# Side-chain swaps in a nanobody against ORF41

Target, ORF41: MEFPGADKVIVLDTAVGGGKMKHLALRKPMPGDLRGLKLLDVIQMDAGAVANLVPRIALNGFTAQHFYQLEPADLLEVMTEVATFFTKEQLPTQ

Starting nanobody, numbered sequentially along the chain: QVQLQESGGGLVQAGGSLRLSCAASGILDGVRYMAWYRQTPGKQRERIAIIFSKGYIMYVDSVKGRFTISRDDAKNTMYLQMNSLIPEDTAVYYCNLRRRLGFQATDFWGRGTQVTVSS

Predicted structure:
Amino acid sequence: MEFPGADKVIVLDTAVGGGKMKHLALRKPMPGDLRGLKLLDVIQMDAGAVANLVPRIALNGFTAQHFYQLEPADLLEVMTEVATFFTKEQLPTQ
Amino acid sequence: QVQLQESGGGLVQAGGSLRLSCAASGILDGVRYMAWYRQTPGKQRERIAIIFSKGYIMYVDSVKGRFTISRDDAKNTMYLQMNSLIPEDTAVYYCNLRRRLGFQATDFWGRGTQVTVSS
Repeated sequence: MEFPGADKVIVLDTAVGGGKMKHLALRKPMPGDLRGLKLLDVIQMDAGAVANLVPRIALNGFTAQHFYQLEPADLLEVMTEVATFFTKEQLPTQ
Repeated sequence: QVQLQESGGGLVQAGGSLRLSCAASGILDGVRYMAWYRQTPGKQRERIAIIFSKGYIMYVDSVKGRFTISRDDAKNTMYLQMNSLIPEDTAVYYCNLRRRLGFQATDFWGRGTQVTVSS
């Protein structure tokens, strides 16, 4: 199973959308994807902000409706992975 | 604490094959995925293949069809089968493991193994 163009893929423990949506494939957000949203709300994992951002960057038709069906553990993973797009990753220099 | 040990690198002729291994040990609760990165001098480290704990796999376009990532769950070992190697595949290959415990997502890294593809 391949996800071309995705920067992150989150595989759900519990499918949403009547069992048809089993994963979320995300590209990196660009500044235009944040129109009408506050970046701090996304970083602080405000559910409304994340629910609005996710469909703009999803590559596999994941919607706000799917987001609101997430079980708690999946919700936490989605929220933290979205928020961490906005933190610099420090790779070992060696 | 997670420790990663790569092996299988070396020198190979263009068109040849190598198989890299990465053995993981330590506290392995919460592993979300393991991945292979590679780095050429003067460039940033790039992720080329991912295998998720639930078995989903992702490759970058430059290695699709040539490289195959796999995992032996009983041995906590990930593999990268590299076929049809070209000189552009020359790099240090790093093993990466991402572990998530609640809010804490941590990346662990191996020391890397050199792969050199001669023409």

All structures and binding effects here come from computation, and none has been measured.

## CDR3 and CDR2 positions

The first variant, R98P/D107S, removes two charges from the binder's CDR3. The starting design serves as the template, the design to beat, but it has no reliable placement on the target, so neither Arg98 nor Asp107 has known partners. What R98P/D107S does to predicted binding is weaken it. The variant is no more firmly placed, and the two swaps cannot be judged separately.

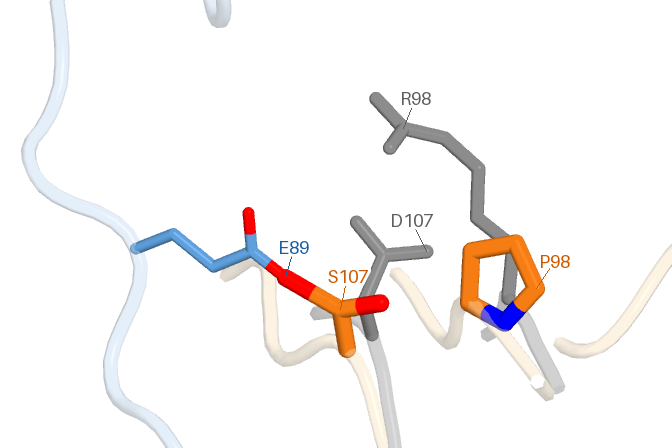
R98P/D107S near target Glu89, with the old binder laid onto the new pose, old side chains in gray, new ones in orange and target residues in blue. The close-ups each come from a single predicted structure, whose polar contacts are dashed; the discussion ignores those that don't recur across predictions.

Y56F takes the hydroxyl off CDR2's Tyr56, whose contacts are also unknown. With this swap on the binder, predicted binding is down against the template. The pose remains uncertain, leaving no structural explanation.

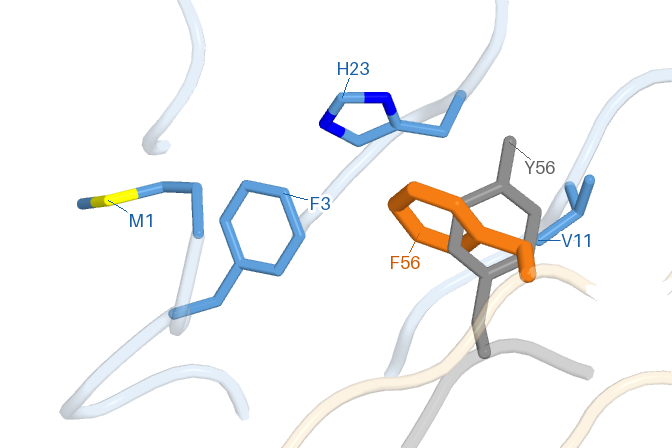
Y56F with target Met1, Phe3, Val11 and His23.

M58L exchanges a flexible CDR2 methionine, again without defined partners, for a branched leucine. This variant is predicted to bind less tightly than the template. It finds no settled position either, so the cause stays open.

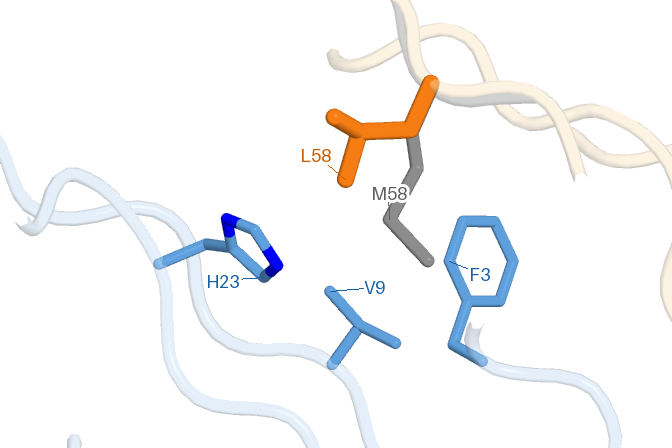
M58L with target Phe3, Val9 and His23, the old binder laid onto the new pose.

F52Y adds a hydroxyl to Phe52 in CDR2, whose neighbors on the target are not established. In terms of predicted binding, it is a step backward from the template. The placement is still too doubtful to show why.

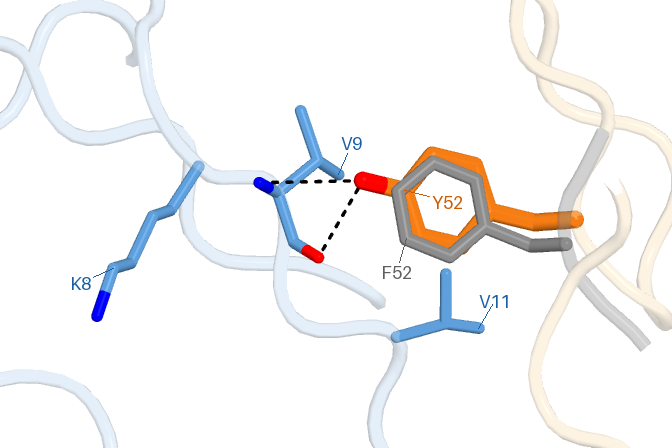
F52Y with target Lys8, Val9 and Val11.

R100L replaces Arg100, a charged CDR3 residue with no assignable contacts, with a hydrophobic one. Compared with the template, the binder carrying R100L shows a gain in predicted affinity. A credible pose now appears, with Leu100 resting against Glu77 and Thr80 on a target helix. Leucine probably fits the nonpolar parts of those side chains better than the longer, more mobile arginine. This variant becomes the template.

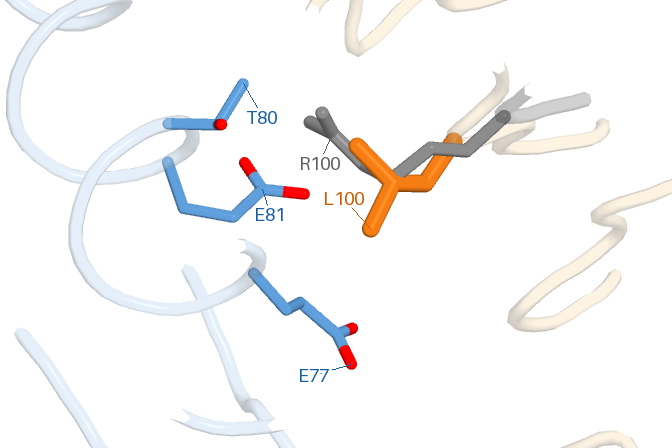
R100L with target Glu77, Thr80 and Glu81.

## The target's helix and the loop at Asp13

K54N/A105Y changes two binder loops. In CDR2, Lys54 hydrogen-bonds to the backbone of target Leu12 and Asp13 and leans on Asp13. In CDR3, Ala105 just grazes target Thr80, Glu81 and Thr84. Predicted binding deteriorates sharply versus the template, and the pose becomes unreliable. Asparagine may be too short to reach the target loop, or tyrosine too large to sit beside the helix, but the pair cannot tell us which.

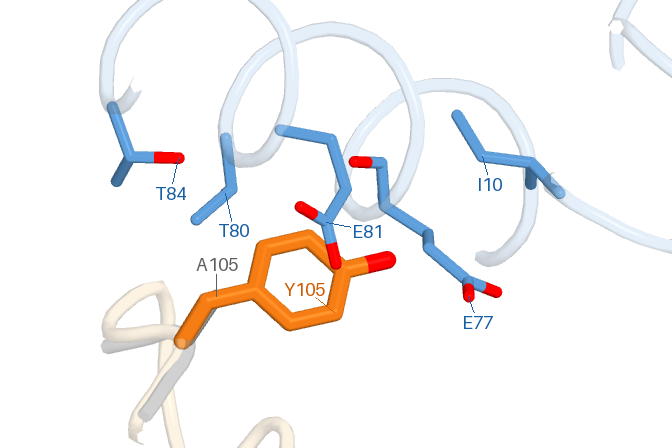
A105Y with target Ile10, Glu77, Thr80, Glu81 and Thr84, the variant laid onto the template's pose.

R98K keeps a positive charge in CDR3. The binder's Arg98 forms a salt bridge with target Glu81 and a hydrogen bond to Thr84, while lying close to the like-charged Lys8. What this swap does to modelled binding is weaken it greatly, and no dependable pose survives. Charge alone seems insufficient. Arginine's broad guanidinium group can donate hydrogen bonds to two partners across a span that lysine's single amino group may not cover.

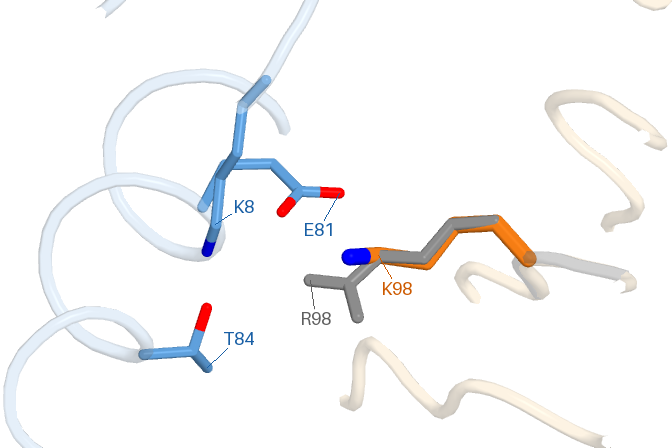
R98K with target Lys8, Glu81 and Thr84, the variant laid onto the template's pose.

Y59L/R98V replaces CDR2's Tyr59, which only brushes target Glu2, along with Arg98 and its links to Glu81 and Thr84. With both on the binder, predicted binding is far down against the template, and the placement is uncertain. Valine can make neither polar link, which could account for the loss given the R98K result, although Y59L may contribute.

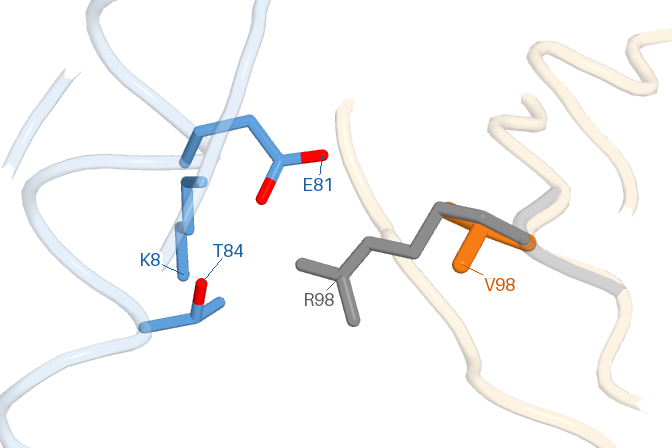
R98V with target Lys8, Glu81 and Thr84, the variant laid onto the template's pose.

K54Y puts an aromatic ring where the binder's Lys54 meets the backbone of target Leu12 and Asp13. This variant is expected to bind much less tightly than the template. It has no trustworthy pose. A slender, positive side chain probably suits this acidic loop in a way that a rigid, neutral ring cannot.

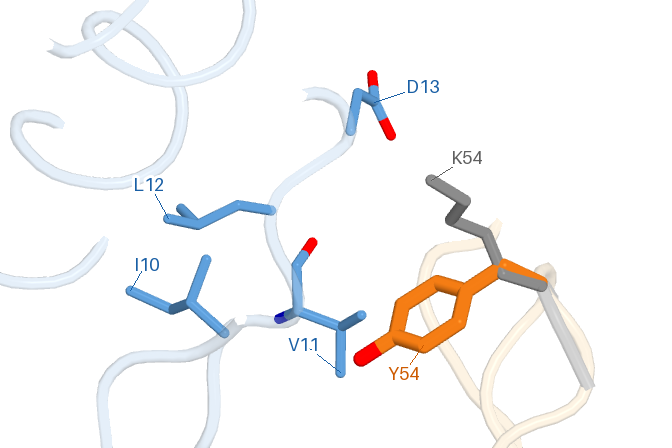
K54Y with target Ile10, Val11, Leu12 and Asp13, the variant laid onto the template's pose.

## CDR1 and CDR3 side chains

Y33S shrinks CDR1's Tyr33, which makes only glancing contact with Val9 on a target strand. In terms of computed binding, it is a step back from the template, and the pose is no longer secure. So faint a contact does not explain the result. The ring may instead support the neighboring binder loops.

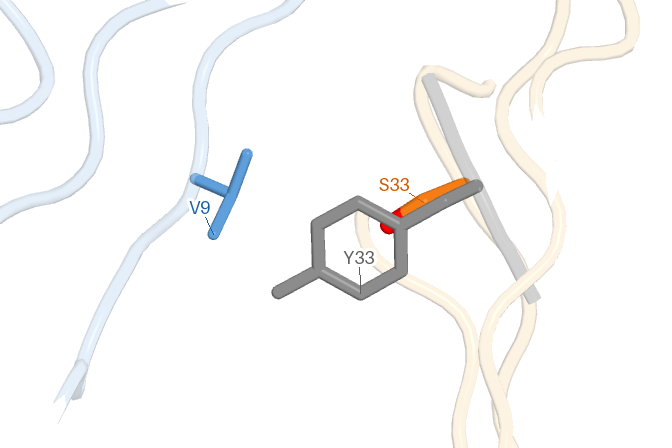
Y33S with target Val9.

A105P introduces proline at CDR3's Ala105, which lightly meets target Thr80, Glu81 and Thr84. Compared with the template, this binder shows a large loss of predicted affinity and lacks a well-defined position. Proline restricts the backbone and removes its amide hydrogen, which may distort CDR3. Together with the earlier tyrosine variant, this suggests little tolerance for anything bulkier than alanine.

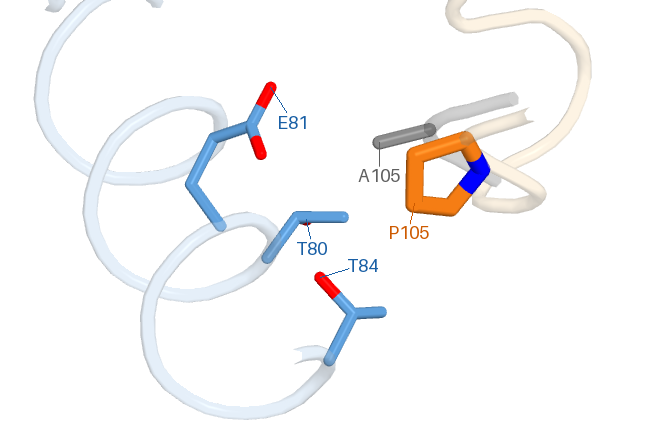
A105P with target Thr80, Glu81 and Thr84.

F103H alters the CDR3 ring that lies against Leu76 on the target helix. Modelled binding deteriorates versus the template, and the pose turns doubtful. Histidine is smaller and more polar than phenylalanine, and likely makes a poorer partner for a hydrophobic leucine.

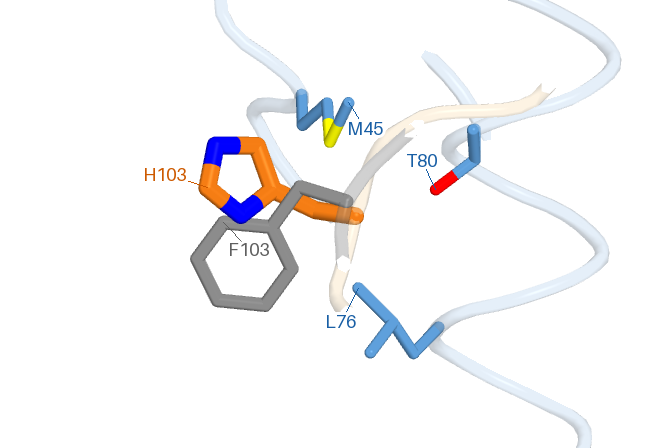
F103H with target Met45, Leu76 and Thr80.

R32T shortens and neutralizes CDR1's Arg32, which forms salt bridges with target Asp13 and Glu77 and also presses on Glu77. What R32T does to predicted binding is leave it about as is. Thr32 has no persistent target contact, and the binder takes a different pose, so the result does not show that those salt bridges are dispensable in the earlier arrangement. The template still carries only R100L.

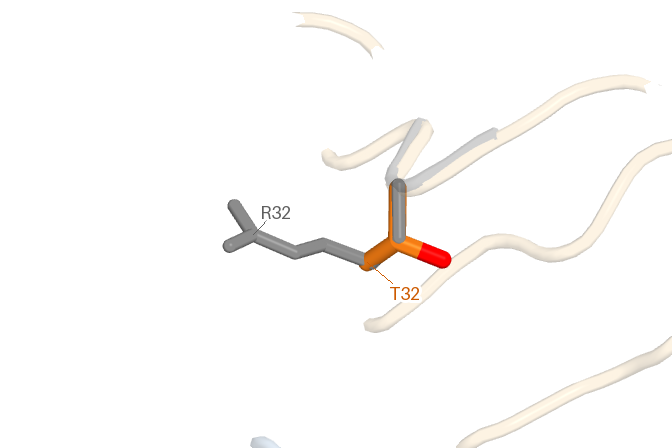
R32T with the old binder laid onto the new pose and no target residue near enough to draw.

## CDR2 and the target's N-terminal stretch

F52Y/S53R changes adjacent CDR2 residues. Phe52 sits on target Val9 and Val11, while Ser53 has no lasting contact. With the pair on the binder, predicted binding is far up against the template.

Tyr52 keeps both valine contacts. Arg53 hydrogen-bonds to the backbone of target Val11 and forms salt bridges with Asp13 and Glu77. Elsewhere, the binder's Arg32 gives up its bridge to Asp13, and Tyr56 settles on target Met1 and Phe3. Tying the target's loop and helix together through Arg53 is a plausible source of the gain. However, S53R is never tried alone, and F52Y alone was tried on a different template, so the credit stays with the pair. Both swaps enter the template.

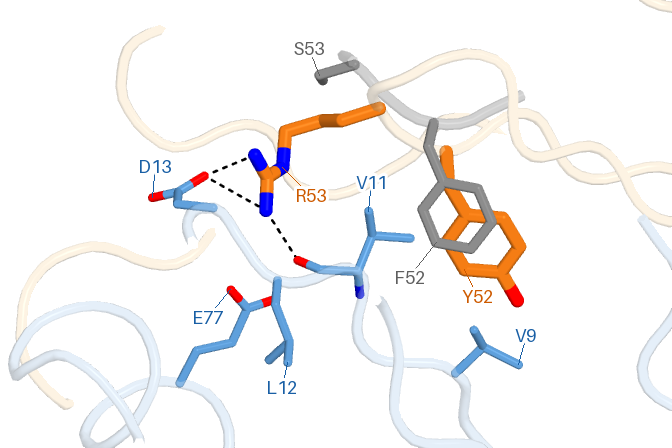
F52Y/S53R with target Val9, Val11, Leu12, Asp13 and Glu77.

K54S trims the binder's Lys54, which now lies along target Val11 and Asp13 and still hydrogen-bonds to the backbone of Leu12 and Asp13. This variant is predicted to bind far less tightly than the template.

Ser54 scarcely reaches Val11, and neighboring Arg53 loses its backbone hydrogen bond and both salt bridges. The binder's Arg32 regains Asp13, while Tyr52 and Tyr56 hydrogen-bond to the backbone of target Val9 and Met1, respectively, but these additions do not compensate. Lysine's reach and charge, which asparagine and tyrosine also fail to reproduce together, appear to hold this part of CDR2 in place.

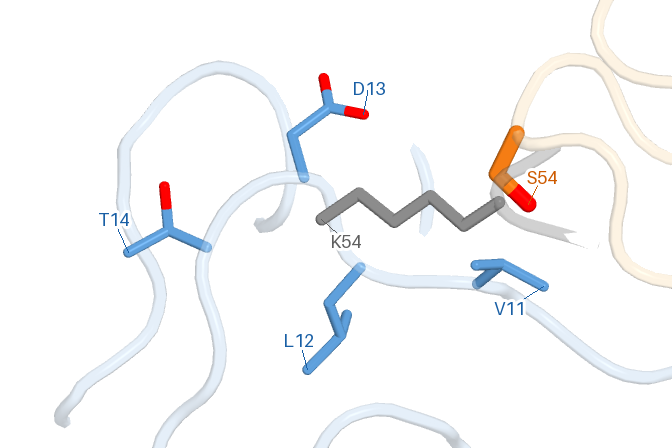
K54S with target Val11, Leu12, Asp13 and Thr14.

Y56L substitutes an aliphatic side chain for CDR2's Tyr56, which contacts target Met1, Phe3, Val11 and His23. In terms of predicted binding, it is a large improvement over the template. Leu56 keeps only Met1 and Phe3, so the contacts alone do not explain the gain. A compact hydrophobic group may nestle there more easily than a ring. That would fit the earlier Y56F result, although that variant had no settled pose. Y56L is carried into the template.

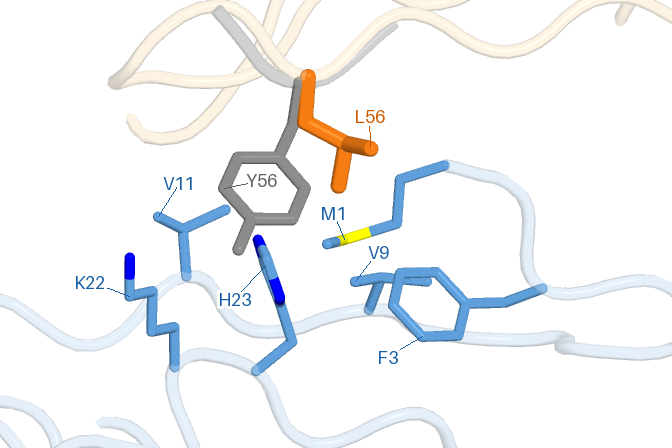
Y56L with target Met1, Phe3, Val9, Val11, Lys22 and His23.

Y52F/R98Q removes a hydroxyl from CDR2 and a charge from CDR3. Tyr52 covers target Val9 and Val11. Arg98, still near target Lys8, rests on Glu81, forms a salt bridge with it and hydrogen-bonds to Thr84. Compared with the template, this binder shows a steep loss of computed affinity, and its placement becomes unreliable. Glutamine cannot form the salt bridge, a likely cause in view of the other swaps at 98, but the lost hydroxyl may matter too.

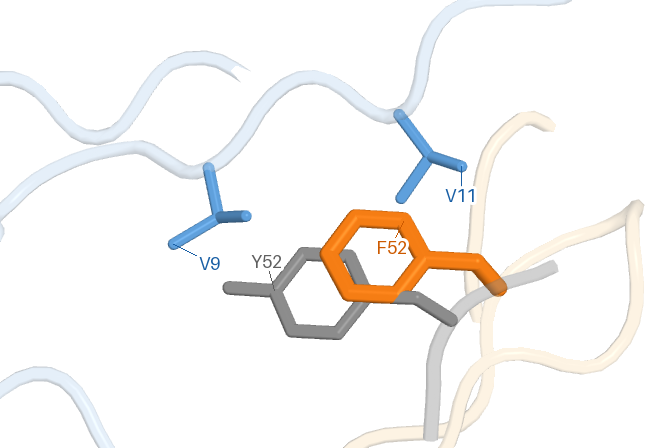
Y52F with target Val9 and Val11.

## The whole interface

The best design carries F52Y/S53R/Y56L/R100L. It has a well-defined modelled interface and is predicted to bind far better than the starting nanobody.

Its sequence: QVQLQESGGGLVQAGGSLRLSCAASGILDGVRYMAWYRQTPGKQRERIAIIYRKGLIMYVDSVKGRFTISRDDAKNTMYLQMNSLIPEDTAVYYCNLRRLLGFQATDFWGRGTQVTVSS

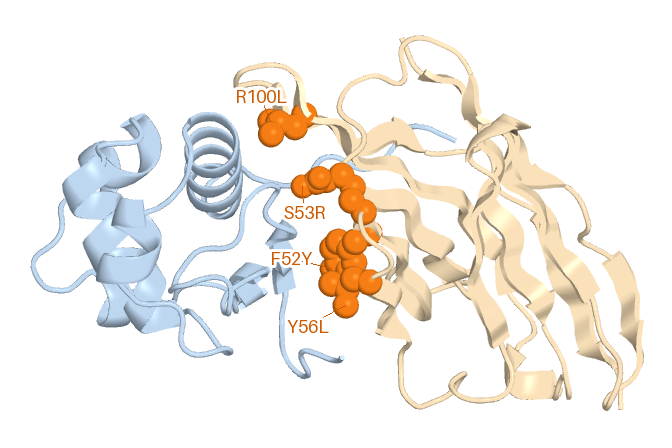
The final complex, with the target in pale blue, the binder in pale orange and side chains that differ from the start as orange spheres.

The predictions favor a binder that pairs long, positive side chains with the target's acidic residues. Arg53 spans target Asp13 and Glu77, Arg32 adds a second bridge to Glu77, and Lys54 holds the backbone of Leu12 and Asp13. Arg98 engages target Glu81 and Thr84, and even lysine is a poor substitute there.

Around these anchors, the predictions favor well-fitted hydrophobic groups. In CDR2, Tyr52 covers target Val9 and Val11, Leu56 meets Met1 and Phe3, and Met58 also rests on Phe3. In CDR3, Leu100 lies against target Glu77 and Thr80, and Phe103 against Met45 and Leu76. The framework adds Arg45 and Trp109 on target Pro92, and a salt bridge from Lys64 to target Glu2, though no variant tests these.

The predictions argue against replacing the binder's Lys54 or Arg98, putting proline at 105, making 103 more polar, or cutting Tyr33 down to serine. They also prefer leucine to tyrosine at 56 and to arginine at 100, where fit seems to matter more than size or charge.